# Fitting a helical minibinder to a Bacillota recombinase

The target is a recombinase from Bacillota, and the sequence used here may represent just one of its domains.

Target sequence: MERITEKDSSGRWSIPSEQNEAAAARLAAFENAYERLIARQSEIAAKMEALKAQGKQKTAQFRELFGEKLMNQNTLALWETYGVR

The site is mostly helical, running from Ala60 to Tyr82, with Gly55, Lys58 and Thr59 in a loop at one end. Charged Arg63 and Glu64 lie near that loop. Phe66, Gly67, Leu70 and Met71 form a nonpolar middle, followed by polar Gln73 and Asn74, then Ala77, Leu78, Thr81 and Tyr82.

The binder has 87 residues in three helices. Helices 1 and 2 lie along the site, and an aspartate-rich loop after helix 2 meets the target's loop.

Starting binder: SSRLERLIEKIISNIFSQIRDIIEDELSSKQIKKLANNAFELIEFIEEILKDDDDDDEPFDEKFEERIEKIISEAKSELKEILRKLQ

Modelled complex:
Amino acid sequence: MERITEKDSSGRWSIPSEQNEAAAARLAAFENAYERLIARQSEIAAKMEALKAQGKQKTAQFRELFGEKLMNQNTLALWETYGVR
Amino acid sequence: SSRLERLIEKIISNIFSQIRDIIEDELSSKQIKKLANNAFELIEFIEEILKDDDDDDEPFDEKFEERIEKIISEAKSELKEILRKLQ
């Protein structure tokens, strides 16, 4: 993925005017991916609660959801570590 | 259970990617501790799956279990050394 943003001599980030549409598309793609991840975490929480209510915490399905939840938490933590928010 | 095995493989890949980031990037002590603790959480999940019997899950292949146990042992050693160097 090639960089669109440029840093000037004062340390400010900017977008070359000829790249405005590409920058907006890339930002939208990142924002959409973030929103999908947050929505998935909510969906996983709801599915895990439903399985708990049925007494199914010790099933492969529950463990798969929990593992996915942990991986997604790690993805979010990685983005936060590098300042992507 | 083949889904669970694929999940374990993906988690292992994430653990080593995080170790690589800690080694190659110039991260603060706080950032390193956070990533290392996250990696330990993933390892603990794998350890629990390998030790615990599920109501509806098939036993893992013995060679798969042995390979995973060796891999996570190596990852734990790397993470402990990383944290030791911060002190």

All structures and binding effects described here are computed, not measured. Each mutant is built on the current lead, initially the starting binder, and compared with it.

## 1. Lys10Asn + Asp54Glu

The binder's Lys10 rests against target Met71, and its Asp54 forms a salt bridge with target Arg63. Predicted binding is reduced, and the mutant is dropped. Asn10 only grazes Met71, Glu54 finds no lasting partner, and binder residues 55 and 56 lose their hold on target Lys58, Thr59 and Ala60. The shorter side chain at 10 or the disturbed loop could be responsible.

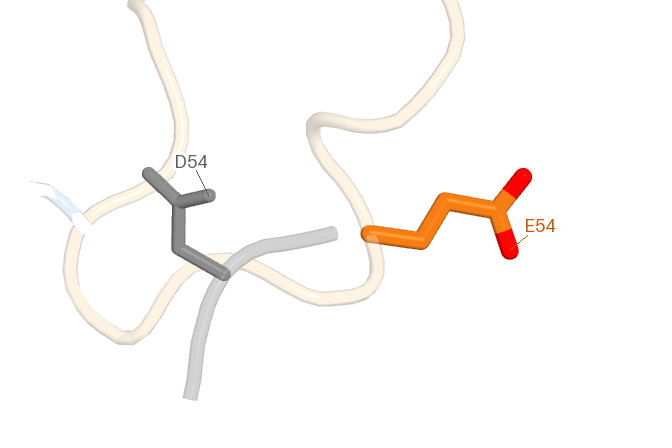
Asp54Glu, with the old binder overlaid on the new pose and no target residue near enough to draw; close-ups show old side chains in gray, new ones in orange and target residues in blue. In every panel, a dashed line is a polar contact in that particular model; the text follows the consensus of the predictions, so the two can differ.

## 2. Leu42Ile + Phe45Tyr

In helix 2, Leu42 touches target Leu70 and Asn74, while Phe45 covers target Phe66, Gly67 and Leu70. Predicted affinity falls sharply. The mutant has no reliable placement on the target, so new contacts cannot be read. Branching near the backbone at 42, or an extra hydroxyl at 45, may fit poorly against this close-packed surface.

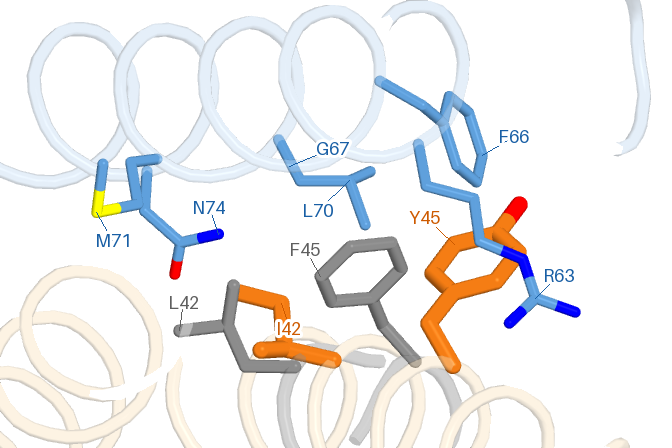
Leu42Ile and Phe45Tyr overlaid on the earlier pose, near target Phe66, Gly67, Leu70 and Asn74.

## 3. Lys10Met + Asp21Ala

These helix 1 substitutions replace Lys10, against target Met71, and Asp21, which skims target Leu78 and Tyr82. Predicted binding is essentially unchanged, so the current lead stays. Met10 keeps the Met71 contact, suggesting that lysine contributes its hydrocarbon stem more than its charge. Ala21 remains marginal.

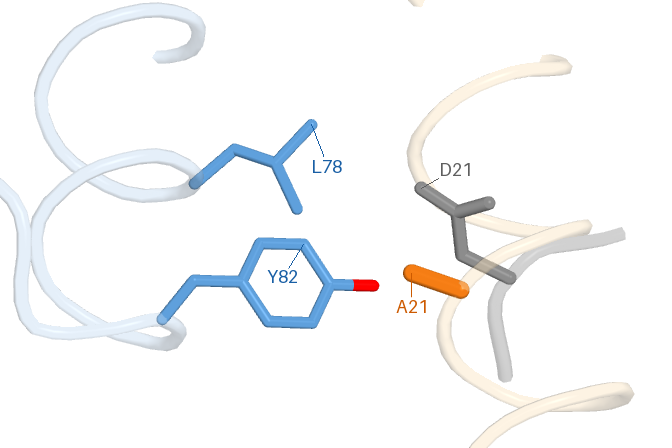
Asp21Ala beside target Leu78 and Tyr82.

## 4. Lys10Arg + Phe45His + Glu48Gly

Lys10 contacts target Met71, Phe45 sits over the Phe66–Leu70 patch, and Glu48 has no regular partner. The mutant is level with the current lead by the score and is not kept. Arg10 still reaches Met71. His45 retains Phe66 and Leu70 and adds a hydrogen bond to the backbone of target Arg63, which Gly48 just brushes. Glycine tends to destabilize helices and might mask a gain.

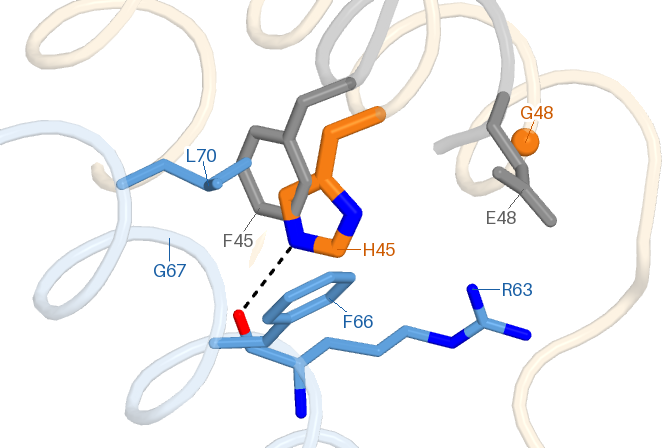
Phe45His and Glu48Gly with target Arg63, Phe66, Gly67 and Leu70.

## 5. Leu35Met + Phe45Lys

Leu35 leans on target Leu78, and Phe45 on target Phe66, Gly67 and Leu70. The pair is predicted to diminish binding and is discarded. No dependable binding geometry emerges. A flexible, charged lysine is plausibly a poor substitute for a flat ring on this patch, though Met35 may share the blame.

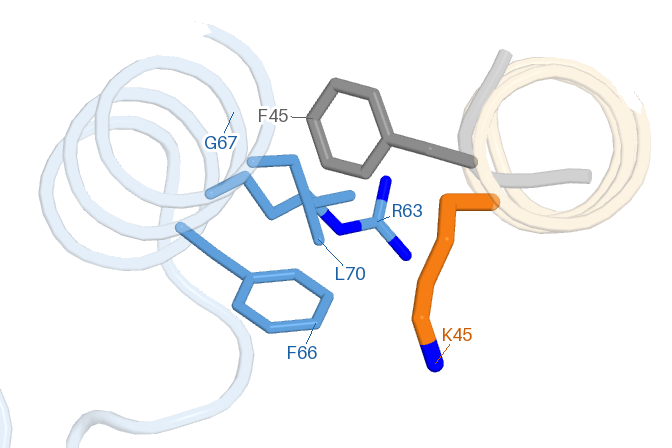
Phe45Lys overlaid on the earlier pose, with target Arg63, Phe66, Gly67 and Leu70.

## 6. Asp54Pro + Asp55Lys

In the acidic loop, Asp54 pairs with target Arg63, and Asp55 makes a backbone-to-backbone hydrogen bond with target Lys58. Predicted affinity holds steady, and the lead is retained. Pro54 trades the salt bridge for contact with target Ala60. Lys55 keeps the backbone bond, which needs no particular side chain, and lies against Lys58. The Asp54 salt bridge looks dispensable, so its loss alone probably does not explain mutant 1.

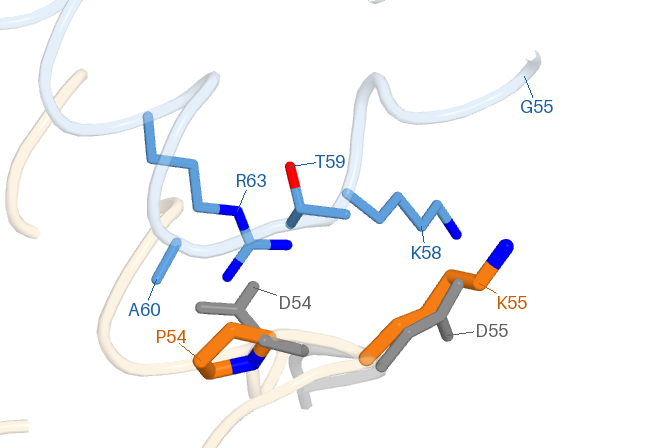
Asp54Pro and Asp55Lys near target Lys58, Thr59, Ala60 and Arg63.

## 7. Gln18Thr + Phe45His

Gln18 hydrogen-bonds to target Asn74, and Phe45 covers the target's nonpolar middle. Predicted binding is improved, and this mutant becomes the current lead. Thr18 keeps the Asn74 bond with a shorter, less flexible side chain. His45 again combines ring packing with a hydrogen bond to the Arg63 backbone, and binder Arg3 gains a salt bridge to target Glu64. Since His45 also appears in the neutral mutant 4, the credit cannot go to it alone.

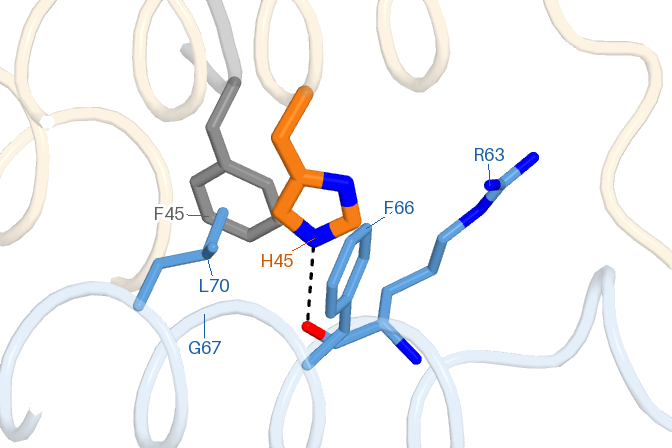
Phe45His with target Arg63, Phe66, Gly67 and Leu70.

## 8. Ile11Met + Leu42Met

Ile11 touches target Met71, and Leu42 now touches only target Leu70. Predicted affinity rises, and both methionines are carried forward in the new lead. Met11 reaches Gly67 as well as Met71, while Met42 spans Leu70, Met71 and Asn74. Long, unbranched side chains probably mold better to this surface, including the space left open by the target's glycine. Their separate contributions are unknown.

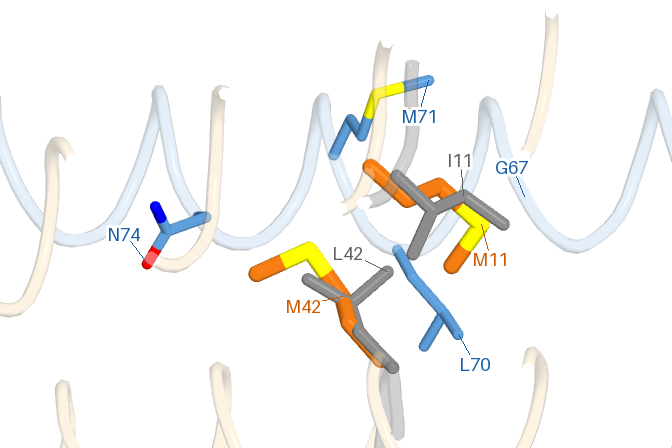
Ile11Met and Leu42Met around target Gly67, Leu70, Met71 and Asn74.

## 9. Asn38Lys + Ile49Trp

Asn38 hydrogen-bonds to target Gln73 and Asn74, and Ile49 rests on target Arg63. The mutant is far inferior by the score and is rejected. The binder shifts on the site: Lys38 meets target Ala77 and Glu80, and Trp49 reaches target Phe62, Phe66 and the Gln57 backbone. Helix 1 loses contacts with Ala60 and Glu64. The larger side chains seem to find new partners at the expense of the original fit.

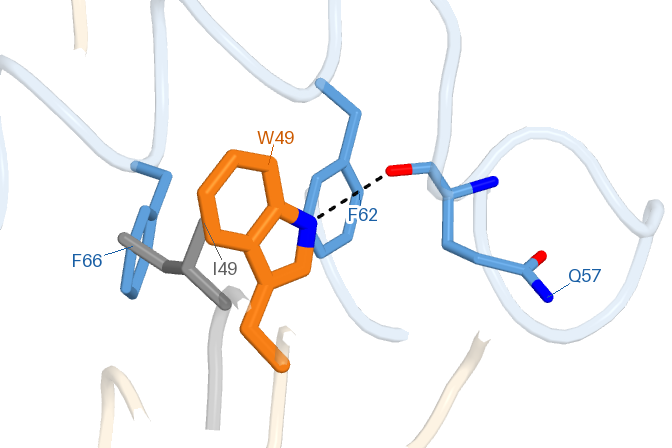
Ile49Trp with target Gln57, Phe62 and Phe66, the old binder overlaid on the new pose.

## 10. Leu4Ala + Asp56Leu

Leu4 contacts target Ala60 and Arg63. Asp56 lies against target Thr59 and hydrogen-bonds to the Ala60 backbone. Predicted binding is reduced, leaving the lead in place. Ala4 scarcely reaches Arg63, Leu56 disengages, and the bonds from binder Asn38 to Asn74 and Asp54 to Arg63 disappear. Both substitutions appear to loosen the same end of the interface.

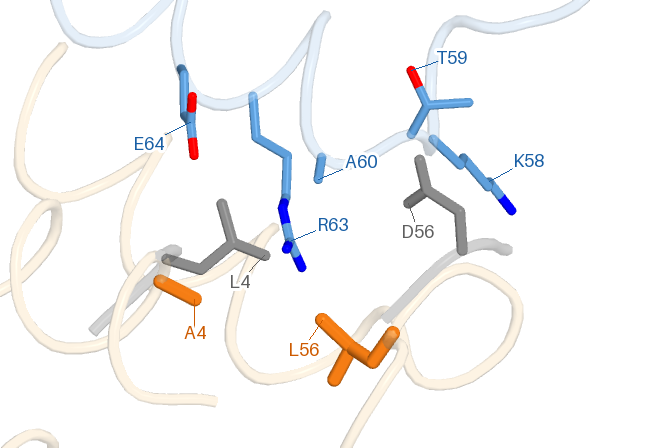
Leu4Ala and Asp56Leu near target Thr59, Ala60 and Arg63.

## 11. Asp25Trp + Asn38Arg + Asp56Glu

All three original residues hydrogen-bond to the target: Asp25 to Tyr82, Asn38 to Gln73 and Asn74, and Asp56 to the Ala60 backbone. Predicted affinity falls steeply, and none of the substitutions is kept. The modelled complex is too uncertain to interpret. Enlarging three short polar residues together may spoil their bonding geometry.

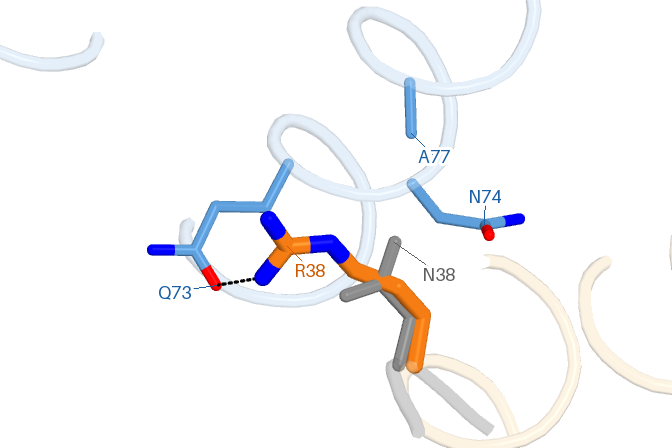
Asn38Arg near target Gln73, Asn74 and Ala77.

## 12. Thr18Asn + Asn38Gln + Asp54Gln

Thr18 and Asn38 both bond to target Asn74, Asn38 also to Gln73, and Asp54 pairs with target Arg63. Predicted binding is about the same, and the lead stands. Asn18 preserves its hydrogen bond, while Gln38 simply lies against Gln73 and Asn74. Gln54 makes only glancing contacts, but binder Glu48 takes over the Arg63 salt bridge. Modest, neutral replacements seem tolerable here.

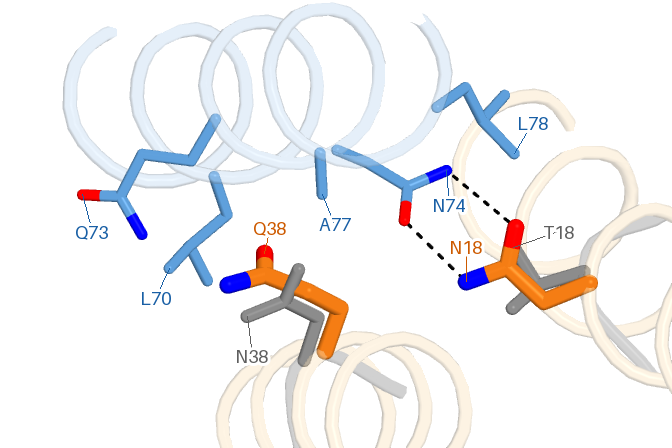
Thr18Asn and Asn38Gln around target Gln73 and Asn74.

## 13. Leu7Ile + Glu41Ile + Asp56Met

Leu7 touches target Glu64 and Gly67. Glu41 contacts target Leu70 and bonds to Gln73, and Asp56 holds target Thr59 and Ala60. The combination is predicted to diminish binding and is set aside. The binder moves, bringing Ile7 to target Gly67, Glu68 and Met71, Met56 to Lys58 and Arg63, and Arg3 near the like-charged target Arg40. Ile41 has no stable contact. Losing two polar anchors may let the binder slip.

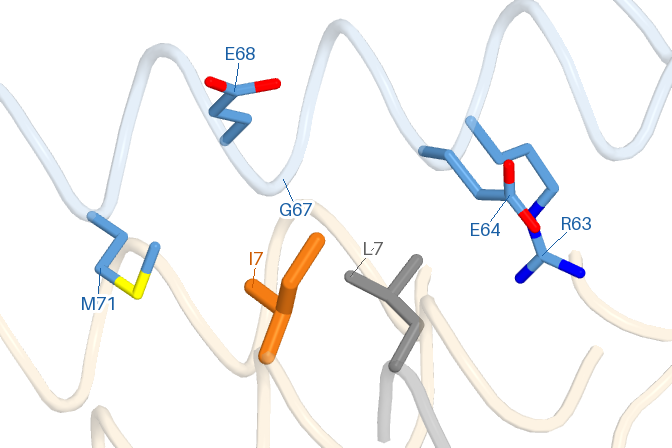
Leu7Ile with target Glu64, Gly67, Glu68 and Met71.

## 14. Lys10Arg + Lys34Val

These lysines rest on target Met71 and Ala77, respectively. Predicted affinity is effectively unchanged, so neither substitution is adopted. Arg10 maintains its contact, while Val34 hardly reaches Ala77, suggesting that packing at 34 contributes little.

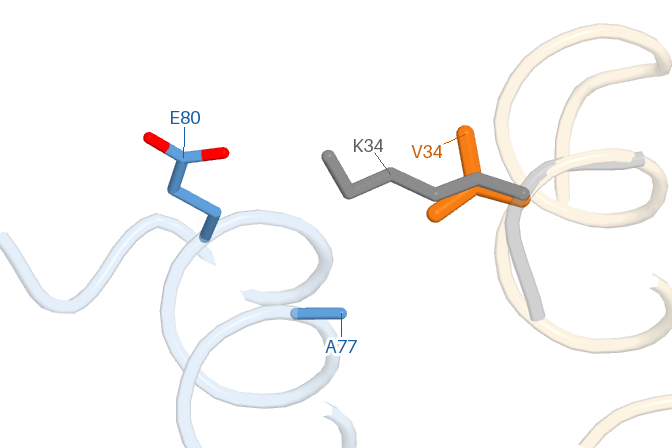
Lys34Val beside target Ala77 and Glu80.

## 15. Ser13Ala + Gln31His + Leu86Ile

Only Gln31 engages the target, lying against Thr81 and bonding to its backbone. The mutant ties with the current lead by the score and is not taken forward. His31 keeps the packing without the hydrogen bond, which therefore seems expendable. Ala13 and Ile86 stay out of the interface.

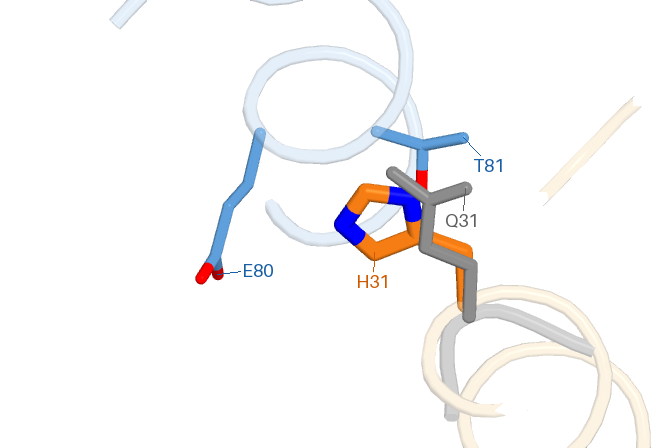
Gln31His beside target Glu80 and Thr81.

## 16. Asp56Ile + Asp57Met

Asp56 holds target Thr59 and the Ala60 backbone, while binder Asp57 only skims Ala60. Predicted binding is greatly reduced, and the lead is unaltered. Ile56 makes no persistent contact, Met57 just brushes target Arg63, and binder Leu4 loses Arg63. Isoleucine's side chain cannot accept a backbone hydrogen bond, and removing two negative charges near target Lys58 and Arg63 may add to the cost.

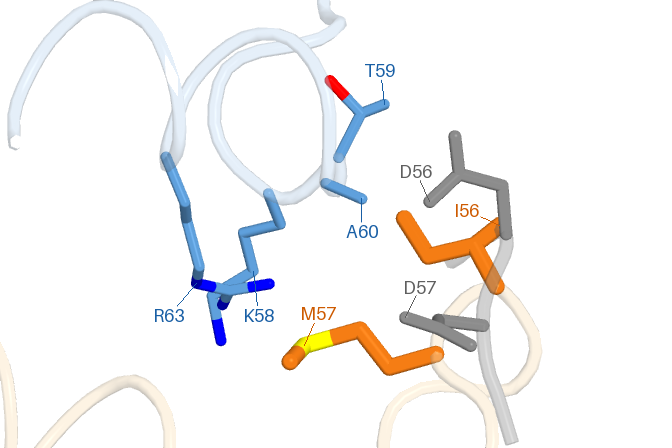
Asp56Ile and Asp57Met near target Lys58, Thr59, Ala60 and Arg63.

## 17. Asp21Leu + Gln31His + Glu65Ile

Asp21 lightly touches target Leu78 and Tyr82, Gln31 engages target Thr81, and binder Glu65, in helix 3, has no target partner. Together they are predicted to boost binding, and all three enter the new lead. Leu21 settles against Tyr82, and binder Leu27 regains contact with it, although Asp25 keeps only its hydrogen bond there.

His31 touches Thr81 as in the neutral mutant 15, and Ile65 makes no contact. Leu21 is thus the likeliest contributor, though it is not tested alone. Leucine offers the tyrosine ring a nonpolar surface that aspartate, or the small alanine of mutant 3, cannot.

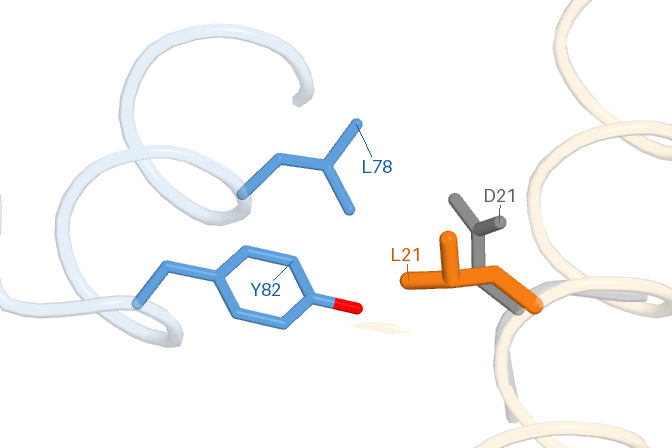
Asp21Leu beside target Leu78 and Tyr82.

## 18. Leu7Ala + Asp54Pro

Leu7 contacts target Glu64 and Gly67, and Asp54 pairs with target Arg63. Predicted binding is essentially unchanged, and the lead is kept. Ala7 only grazes Glu64, Pro54 meets target Ala60, and binder Asp52 gains a salt bridge to Lys58 and a backbone hydrogen bond to Arg63. The loop's new contacts may offset those lost.

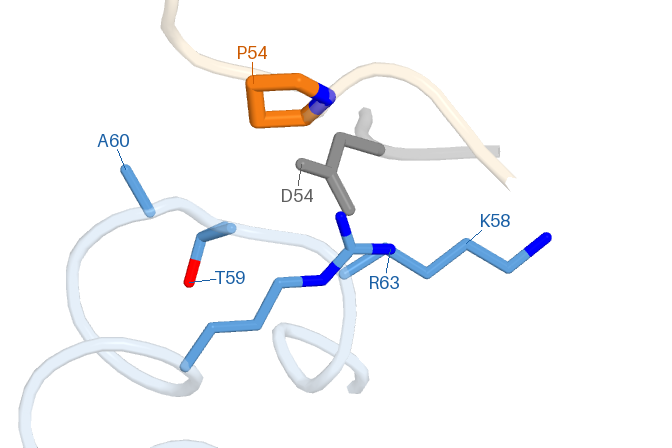
Leu7Ala's companion substitution, Asp54Pro, near target Lys58, Thr59, Ala60 and Arg63.

## What the target wants from a binder

The best design is mutant 17, carrying Ile11Met + Gln18Thr + Asp21Leu + Gln31His + Leu42Met + Phe45His + Glu65Ile. It is far superior to the starting binder by the score, and its interface is modelled with confidence.

Final binder: SSRLERLIEKMISNIFSTIRLIIEDELSSKHIKKLANNAFEMIEHIEEILKDDDDDDEPFDEKFIERIEKIISEAKSELKEILRKLQ

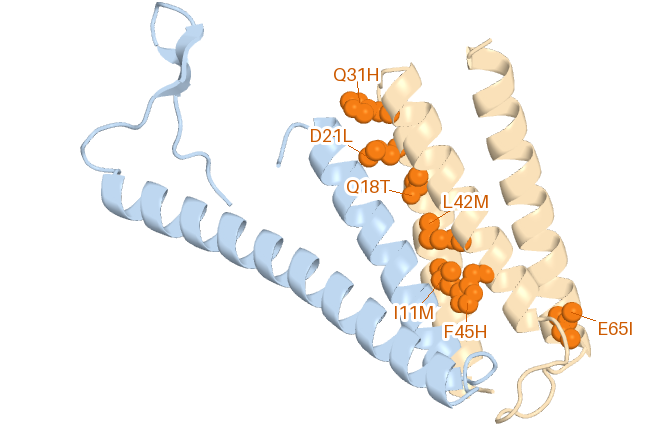
The final complex, with the target in pale blue, the binder in pale orange and side chains that differ from the start as orange spheres.

Most substitutions are tested in groups, so these preferences are inferences. At the center, the predictions favor flexible nonpolar side chains at binder positions 11 and 42, covering target Gly67, Leu70 and Met71. Position 45 suits a compact ring, with histidine able to touch Phe66 and Leu70 while bonding to the Arg63 backbone. Position 10 accepts several long side chains against Met71.

Around target Gln73 and Asn74, the predictions favor modest polar residues at binder positions 18 and 38, alongside Asn14 and Glu41. At the far end, binder leucines 21, 27 and 35 cover target Leu78 and Tyr82, and Asp25 bonds to the tyrosine. In the acidic loop, Asp56 is worth preserving, since every mutant that replaces it has lower predicted affinity. Positions 54 and 55 are more forgiving.

The substitutions to avoid, on the evidence of the mutants containing them, are tyrosine or lysine at 45, long basic residues at 38, tryptophan at 25 or 49, and nonpolar replacements for Asp56.